# Nanobody substitutions against a Pseudomonadota tautomerase family protein

Target sequence (possibly one domain of the protein): MPFIISRVNIPLSHEQEMALKAGLGQAISLVPGKSEASLMLGFEDAYHLYLNGDNAQPMAYITVAVFSNRCHRGYEQLSMAICQIFHRVLEIDPDRIFINYEDIPAWSVAGRAFIDKRSSAE

Starting nanobody: QVQLVESGGGLVQAGGSLRLSCAASGFTFSVWRMEWYRQAPGKEREGVAGIRKDGHGTRYADSVKGRFTISRDNAKNTVYLQMNSLKPEDTAVYYCNVLTLDSSGRLQDYWGQGTQVTVSA

Structure prediction before any mutation:
């Protein structure tokens, strides 16, 4: 049940989008117990992003939402893989590729709720 | 089928020059970044140089900056590595690389068979 939303300040060609889709789908299994079969991807291209007040150079801001991964297993490896995918596919400088992670305590698919009971105990 | 074929390696004395070529086929060459890697005996494969799809951006490993020049000709589907002021430490098998989609839609690294460069003292 992971979701990755990728925001880039450049337009994506169809080939670039398909390459990112394929690369992210391959990389998500670096998070134990996750696979492409349950991965949703979103892309927002030509997005208004500024780093240090600058928009002129390519950049990416990527959010990875994962159900019930409070120990953050696999994020170091996944961050390295996503950075390389975006650098090599989109030619974005690695120093301008930002990733954050969201540990989601409650999720719903097909009207069914999935709740991390340890999170709700607080 | 994605194919990368390197050529231009050989034996050269220290201080000499070589020009490597990589002929590419089986993918849309002009839309992808190209890279050169090398692997010396007993060492891991390491990045040497990279070039953007339009040829207007290059990156080099610190060990080769100022001596090596990567270039590409998108009309000929070819990437080059001009190697000047060669040192014995440059002795390695040199590989051309692209990250692109296979026929099943998977993103994969593709490598040529490599070309040997040997620099004698």
């Amino acid at each position: 049940m992971p979701f990755i939303i990728s925001r880039v300040n450049i337009p994506l060609s169809h080939e670039q989008e398909m390459a990112l889709k394929a690369g992210l789908g391959q990389a998500i299994s670096l998070v134990p117990g996750k696979s492409e079969a349950s991965l949703m991807l979103g892309f927002e291209d030509a997005y208004h992003l500024y780093l240090n007040g600058d928009n002129a150079q390519p950049m990416a801001y990527i959010t990875v939402a994962v159900f019930s991964n409070r120990c953050h297993r696999g994020y170091e490896q996944l961050s390295m893989a996503i950075c390389q995918i975006f650098h090599r596919v989109l030619e974005i400088d690695p120093d301008r590729i930002f990733i954050n992670y969201e540990d989601i305590p409650a999720w719903s698919v097909a009207g069914r709720a999935f709740i991390d009971k340890r999170s709700s105990a607080e | 089928q994605v194919q990368l074929v390197e050529s231009g390696g050989g034996l050269v004395q220290a201080g000499g020059s070589l020009r490597l070529s990589c002929a590419a086929s089986g993918f849309t060459f002009s839309v992808w970044r190209m890279e050169w890697y090398r692997q010396a005996p007993g060492k891991e494969r390491e990045g040497v140089a990279g070039i953007r799809k339009d040829g207007h951006g290059t990156r080099y490993a610190d060990s080769v900056k100022g001596r090596f020049t990567i270039s590409r000709d998108n009309a000929k589907n070819t990437v080059y590595l001009q190697m000047n002021s060669l040192k014995p430490e440059d002795t390695a098998v040199y590989y051309c690389n692209v990250l692109t989609l296979d026929s099943s839609g998977r993103l994969q690294d593709y490598w040529g068979q490599g070309t040997q460069v040997t620099v004698s003292a």

The site was mostly helical. Target Glu15, Met18, Ala19, Ala22, Gly23 and Gln26 formed a face whose small central residues left room for binder Trp32, Leu101 and Leu107. Nearby, target Arg88 met binder Asn97, Leu99 and Asp109, while target Glu91, in a loop, met binder Arg52 and Lys53. Numbering is sequential along each chain and follows no antibody scheme.

All structures and changes in binding were computed, and none was confirmed by measurement.

## Design 1: Val98Gln

Binder Val98, in CDR3, only grazed target Arg88. Val98Gln was predicted to impair binding, so the starting design remained the incumbent. The glutamine made no lasting target contact, while binder Arg33 came to rest against target Arg88. These contacts did not explain the loss.

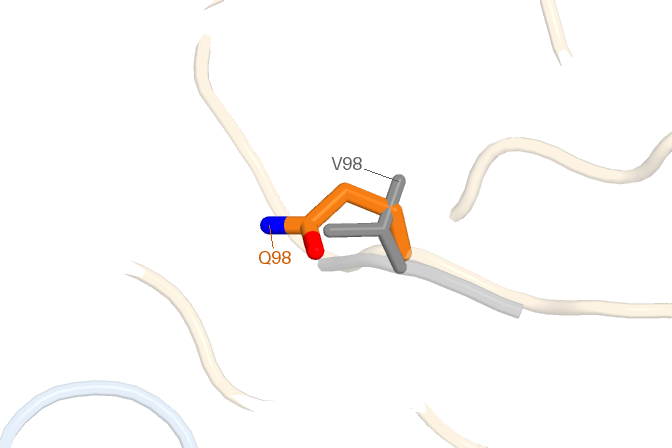
Val98Gln, with the old side chain gray and the new one orange; target residues, blue in other close-ups, are too distant to appear. In every panel, a dashed line is a polar contact in that particular model; a bond that most other predictions lack is treated as absent in the text.

## Design 2: Leu99Tyr

Binder Leu99, in CDR3, lay against target Arg88. With Leu99Tyr, the modelled interaction was about as strong as before, and the incumbent stayed. The tyrosine touched target Arg88 and Val89, but binder Lys53 lost its salt bridge and backbone hydrogen bond to target Glu91, and binder Asn97 lost its hydrogen bond to target Arg88. The added packing may have offset those losses.

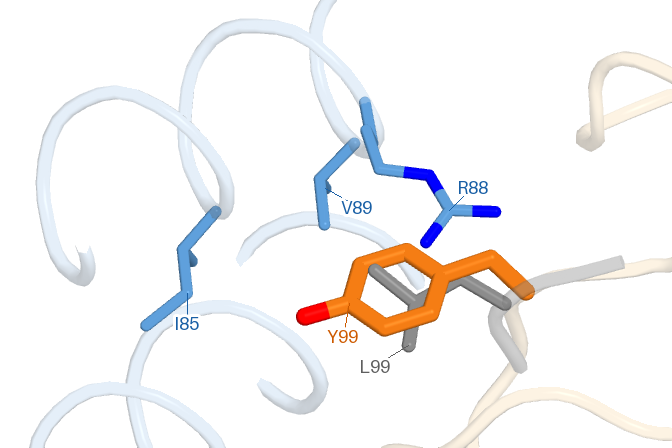
Leu99Tyr beside target Ile85, Arg88 and Val89.

## Design 3: Val31Ile + Leu101Phe

Binder Val31, in CDR1, brushed target Glu15, and binder Leu101, in CDR3, covered target Met18 and Ala19. When both substitutions were introduced, predicted binding weakened, and they were dropped. The isoleucine packed against target Glu15, and the phenylalanine kept the leucine's partners. A rigid ring may fit this helix less well, but neither substitution was tested alone.

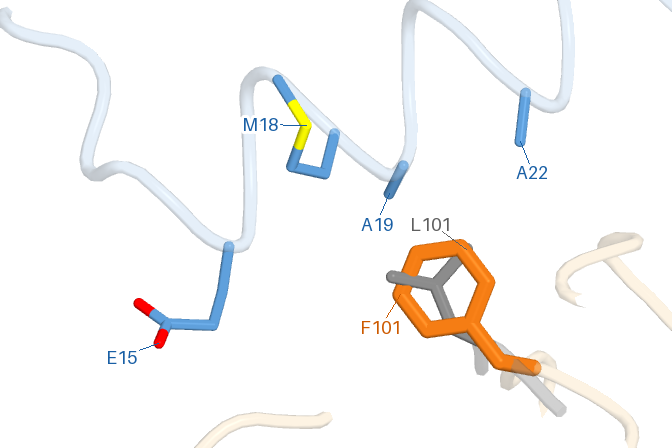
Leu101Phe with target Glu15, Met18, Ala19 and Ala22.

## Design 4: Leu107Phe

Binder Leu107, in CDR3, sat on target Ala19, Ala22 and Gly23 and made a backbone hydrogen bond to target Gln26. With Leu107Phe present, the binder's computed hold loosened greatly, and the incumbent stayed. No reliable pose emerged. Small side chains let a partner approach a helix closely, and the larger ring probably could not match the leucine's fit.

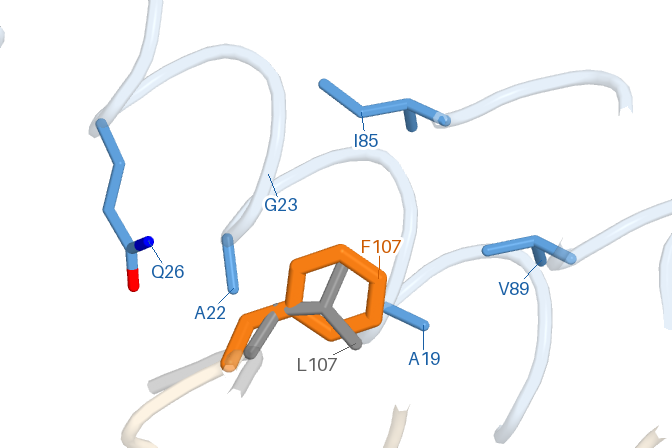
Leu107Phe with target Ala19, Ala22, Gly23, Gln26, Ile85 and Val89.

## Design 5: Leu99Trp + Asp109Gln

Binder Leu99 packed against target Arg88, and binder Asp109, also in CDR3, formed a salt bridge with it. The pair's predicted affinity trailed the incumbent's by far, and it was discarded. The binder could not be placed with confidence. The indole's bulk, the lost charge or both may have been responsible.

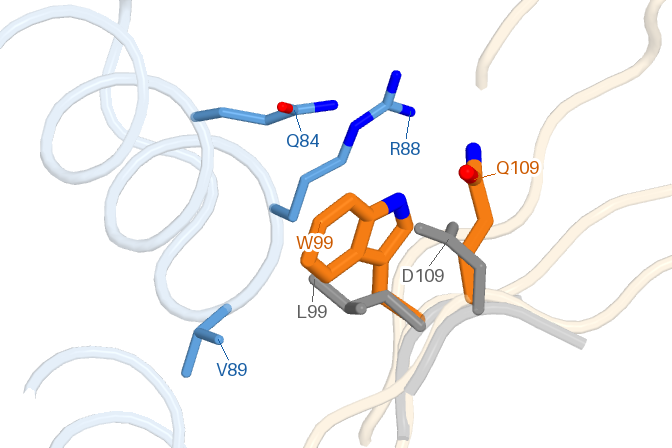
Leu99Trp + Asp109Gln near target Gln84, Arg88 and Val89.

## Design 6: Asn97Asp

Binder Asn97, in CDR3, hydrogen-bonded to target Arg88. Asn97Asp made essentially no difference to predicted binding and was not kept. The aspartate formed a salt bridge with the arginine, and binder Leu107 gained contact with target Ile85. A charged group costs more to remove from water, which may have cancelled the benefit of pairing it.

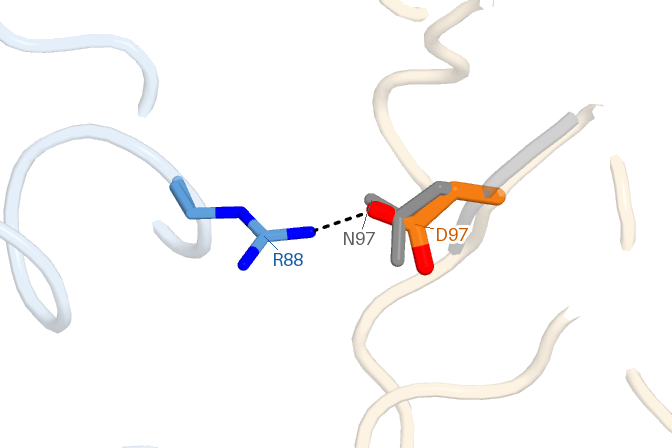
Asn97Asp beside target Arg88.

## Design 7: Leu99Gln

Binder Leu99 offered target Arg88 a nonpolar surface. Due to Leu99Gln, the modelled interaction was severely undermined, and the leucine stayed. No dependable pose was found. Since tyrosine had been tolerated, this position probably needed a largely hydrophobic surface against the arginine, which a polar amide supplies poorly.

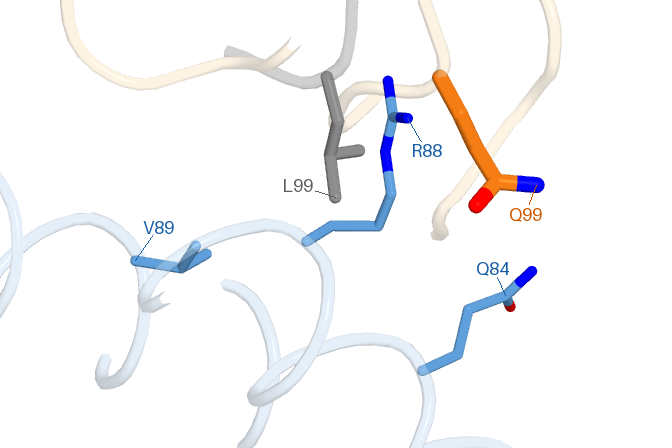
Leu99Gln with target Gln84, Arg88 and Val89.

## Design 8: Leu101Glu

Binder Leu101 rested on target Met18 and Ala19. Once glutamate was introduced, predicted binding weakened sharply, and the substitution was dropped. The bound arrangement was uncertain. A carboxylate would probably be costly on this nonpolar patch, especially with target Glu15 nearby.

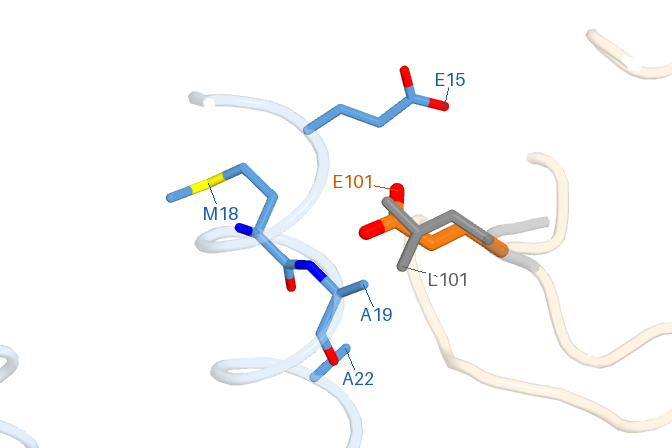
Leu101Glu with target Glu15, Met18, Ala19 and Ala22.

## Design 9: Val31Ala + Leu99Ile

Binder Val31 skimmed target Glu15, and binder Leu99 leaned on target Arg88. With both substitutions present, the computed hold stayed about the same, and neither was adopted. The alanine still scarcely reached the glutamate, and the isoleucine preserved the packing on the arginine. This suggested that position 31 was peripheral and that position 99 accepted another hydrophobic shape.

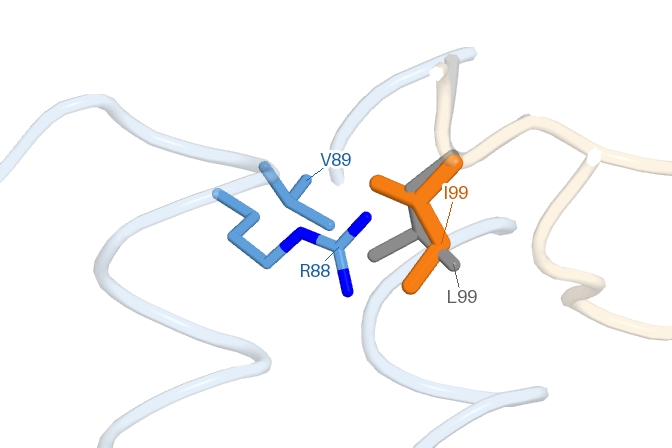
Leu99Ile beside target Arg88 and Val89.

## Design 10: Thr28Asp

Binder Thr28, in CDR1, made marginal contact with target Glu15. The affinity predicted for Thr28Asp roughly equalled that of the incumbent, which stayed. The aspartate brought a like charge near that glutamate, while binder Glu35 gained a salt bridge to target Arg88. The effects may have balanced, or water may have screened repulsion at this edge.

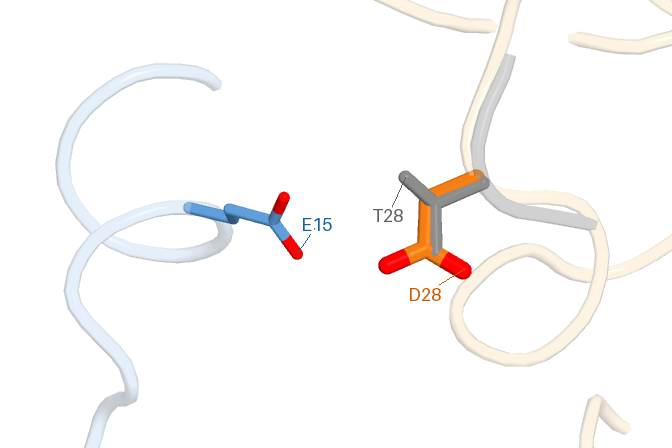
Thr28Asp near target Glu15.

## Design 11: Gln108Ile + Asp109Leu

In CDR3, binder Gln108 had no stable target contact, and binder Asp109 formed a salt bridge with target Arg88. The pair was predicted to improve binding, and this design became the incumbent.

The isoleucine likewise had no steady partner, and the leucine hardly touched the arginine. Binder Arg33 and Glu35 now packed against target Arg88, although Arg33 brought a like charge close. The aspartate's salt bridge thus appeared dispensable. The target arginine may have settled more favorably against CDR1, or the CDR3 conformation may have benefited, but neither substitution could be credited alone.

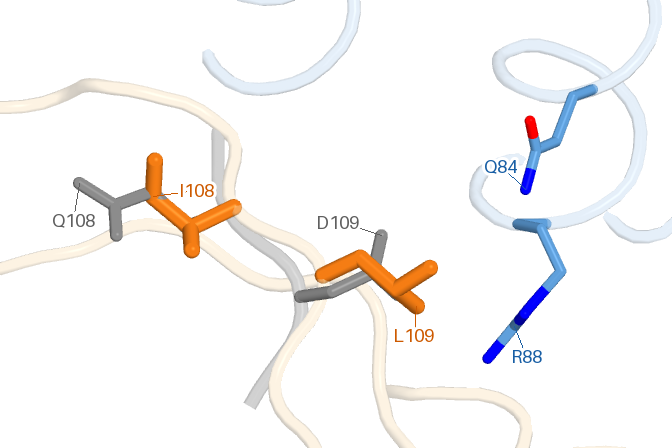
Gln108Ile + Asp109Leu with target Gln84 and Arg88.

## Design 12: Ile51Tyr

Binder Ile51, in CDR2, only just reached target Glu91. Due to Ile51Tyr, the computed interaction was badly undermined, and the isoleucine stayed. No trustworthy pose emerged, and the faint original contact did not explain the loss. This position usually faces into a nanobody's fold, so tyrosine may have distorted CDR2.

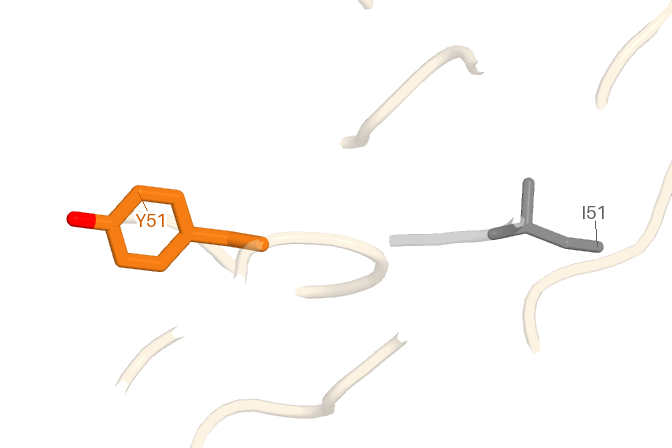
Ile51Tyr laid onto the earlier design's pose, with no target residue near enough to draw.

## Design 13: Arg52Lys + Leu99Lys

In the incumbent, binder Arg52 of CDR2 packed against target Glu91 and formed a salt bridge with it, while binder Leu99 contacted target Arg88. When both lysines were introduced, predicted binding weakened greatly, and they were rejected. Each kept the packing partner, but the salt bridge disappeared. A positive charge beside target Arg88 was a plausible cause, though the substitutions were not separated.

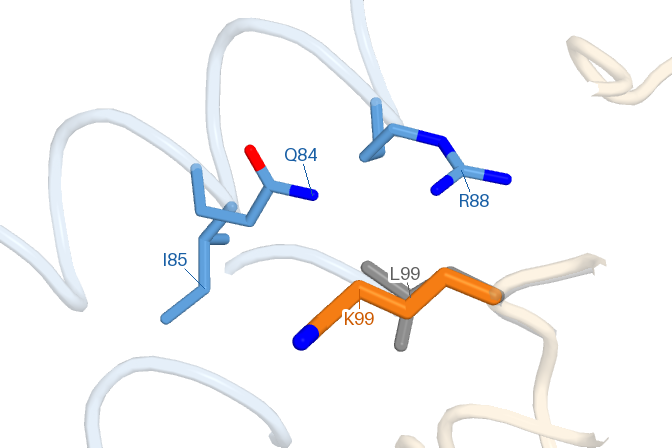
Leu99Lys with target Gln84, Ile85 and Arg88.

## Design 14: Arg52Asn

Binder Arg52 met target Glu91 through both packing and charge. With Arg52Asn present, the modelled hold tightened, and this design became the incumbent. The asparagine kept the packing without the salt bridge, and binder Arg33 gained contact with target His87. A compact, neutral side chain may have eased crowding of positive charge around binder Arg33 and Lys53.

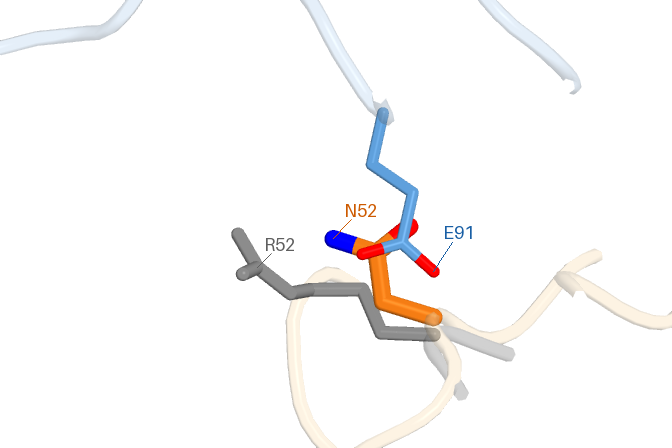
Arg52Asn beside target Glu91.

## Design 15: Asn52Leu + Leu101Phe

Binder Asn52 lay against target Glu91, and binder Leu101 against target Met18 and Ala19. The pair's expected affinity fell far behind that of the incumbent, which stayed. No convincing pose was found. Leucine may suit the charged glutamate poorly, and Leu101Phe had also been part of the loss in design 3, but their shares here were unknown.

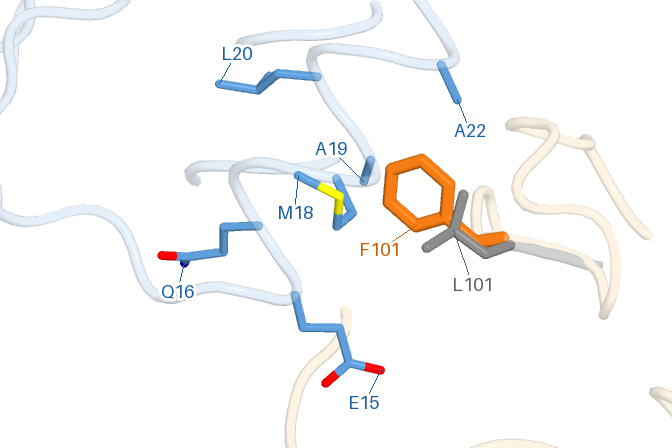
Leu101Phe laid onto the earlier design's pose, with target Glu15, Gln16, Met18, Ala19, Leu20 and Ala22.

## Design 16: Leu99Tyr + Leu107Asp

Binder Leu99 touched target Arg88. Binder Leu107 covered target Ala19, Ala22, Gly23 and Ile85, with a backbone hydrogen bond to target Gln26. The pair was predicted to impair binding severely and was dropped.

The tyrosine spread over target Gln84, Ile85, Arg88 and Val89, and binder Trp32, Arg33 and Arg106 gained contacts. The aspartate hydrogen-bonded to target Gln26 but lost all the leucine's packing. That loss was the likelier cause, since Leu99Tyr alone had been neutral, albeit in the starting design.

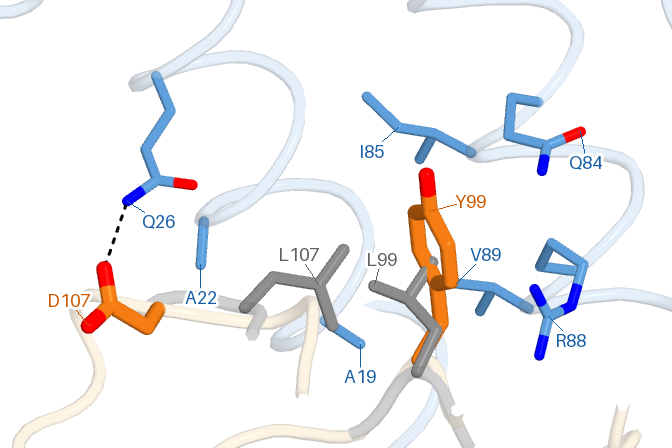
Leu99Tyr + Leu107Asp with target Ala19, Ala22, Gln26, Gln84, Ile85, Arg88 and Val89.

## Final design

Design 14 was the best overall. It carried Arg52Asn + Gln108Ile + Asp109Leu and was predicted to bind far better than the start, with a confidently modelled interface.

Final nanobody: QVQLVESGGGLVQAGGSLRLSCAASGFTFSVWRMEWYRQAPGKEREGVAGINKDGHGTRYADSVKGRFTISRDNAKNTVYLQMNSLKPEDTAVYYCNVLTLDSSGRLILYWGQGTQVTVSA

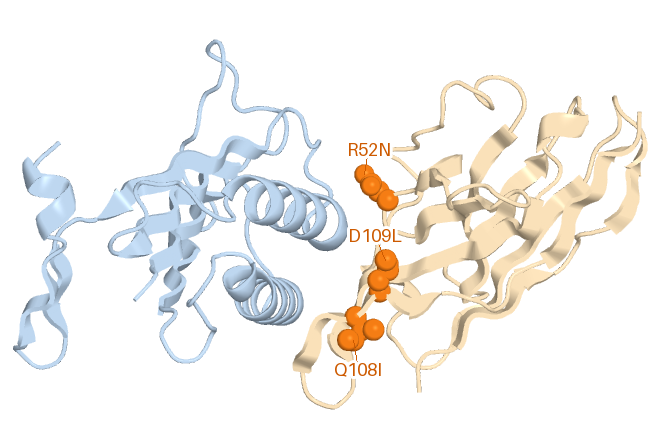
The final complex, with the target pale blue, the binder pale orange and the side chains that differ from the start as orange spheres.

## What this target wants from a binder

The predictions favored leucine at binder positions 101 and 107, against the helix running through target Met18 to Gly23. Every design with phenylalanine or an acidic residue at either position fared worse, although only Leu107Phe and Leu101Glu were tested alone. Binder Trp32, spanning target Glu15, Ala19 and Val89, was never varied.

At target Arg88, the predictions favored a largely hydrophobic binder residue 99, with leucine, isoleucine and tyrosine all tolerated. Binder Arg33, Glu35 and Asn97 also surrounded that arginine in the final model, with Glu35 supplying a salt bridge. Isoleucine and leucine were favored as a pair at binder positions 108 and 109. At target Glu91, asparagine was preferred to arginine at binder position 52, while binder Lys53 paired the charge.

The predictions argued against glutamine at binder position 99 and tyrosine at 51, and less certainly against lysine or tryptophan at 99. They also discouraged trading nonpolar packing for polar contacts: an added salt bridge brought no gain, and both improvements gave one up.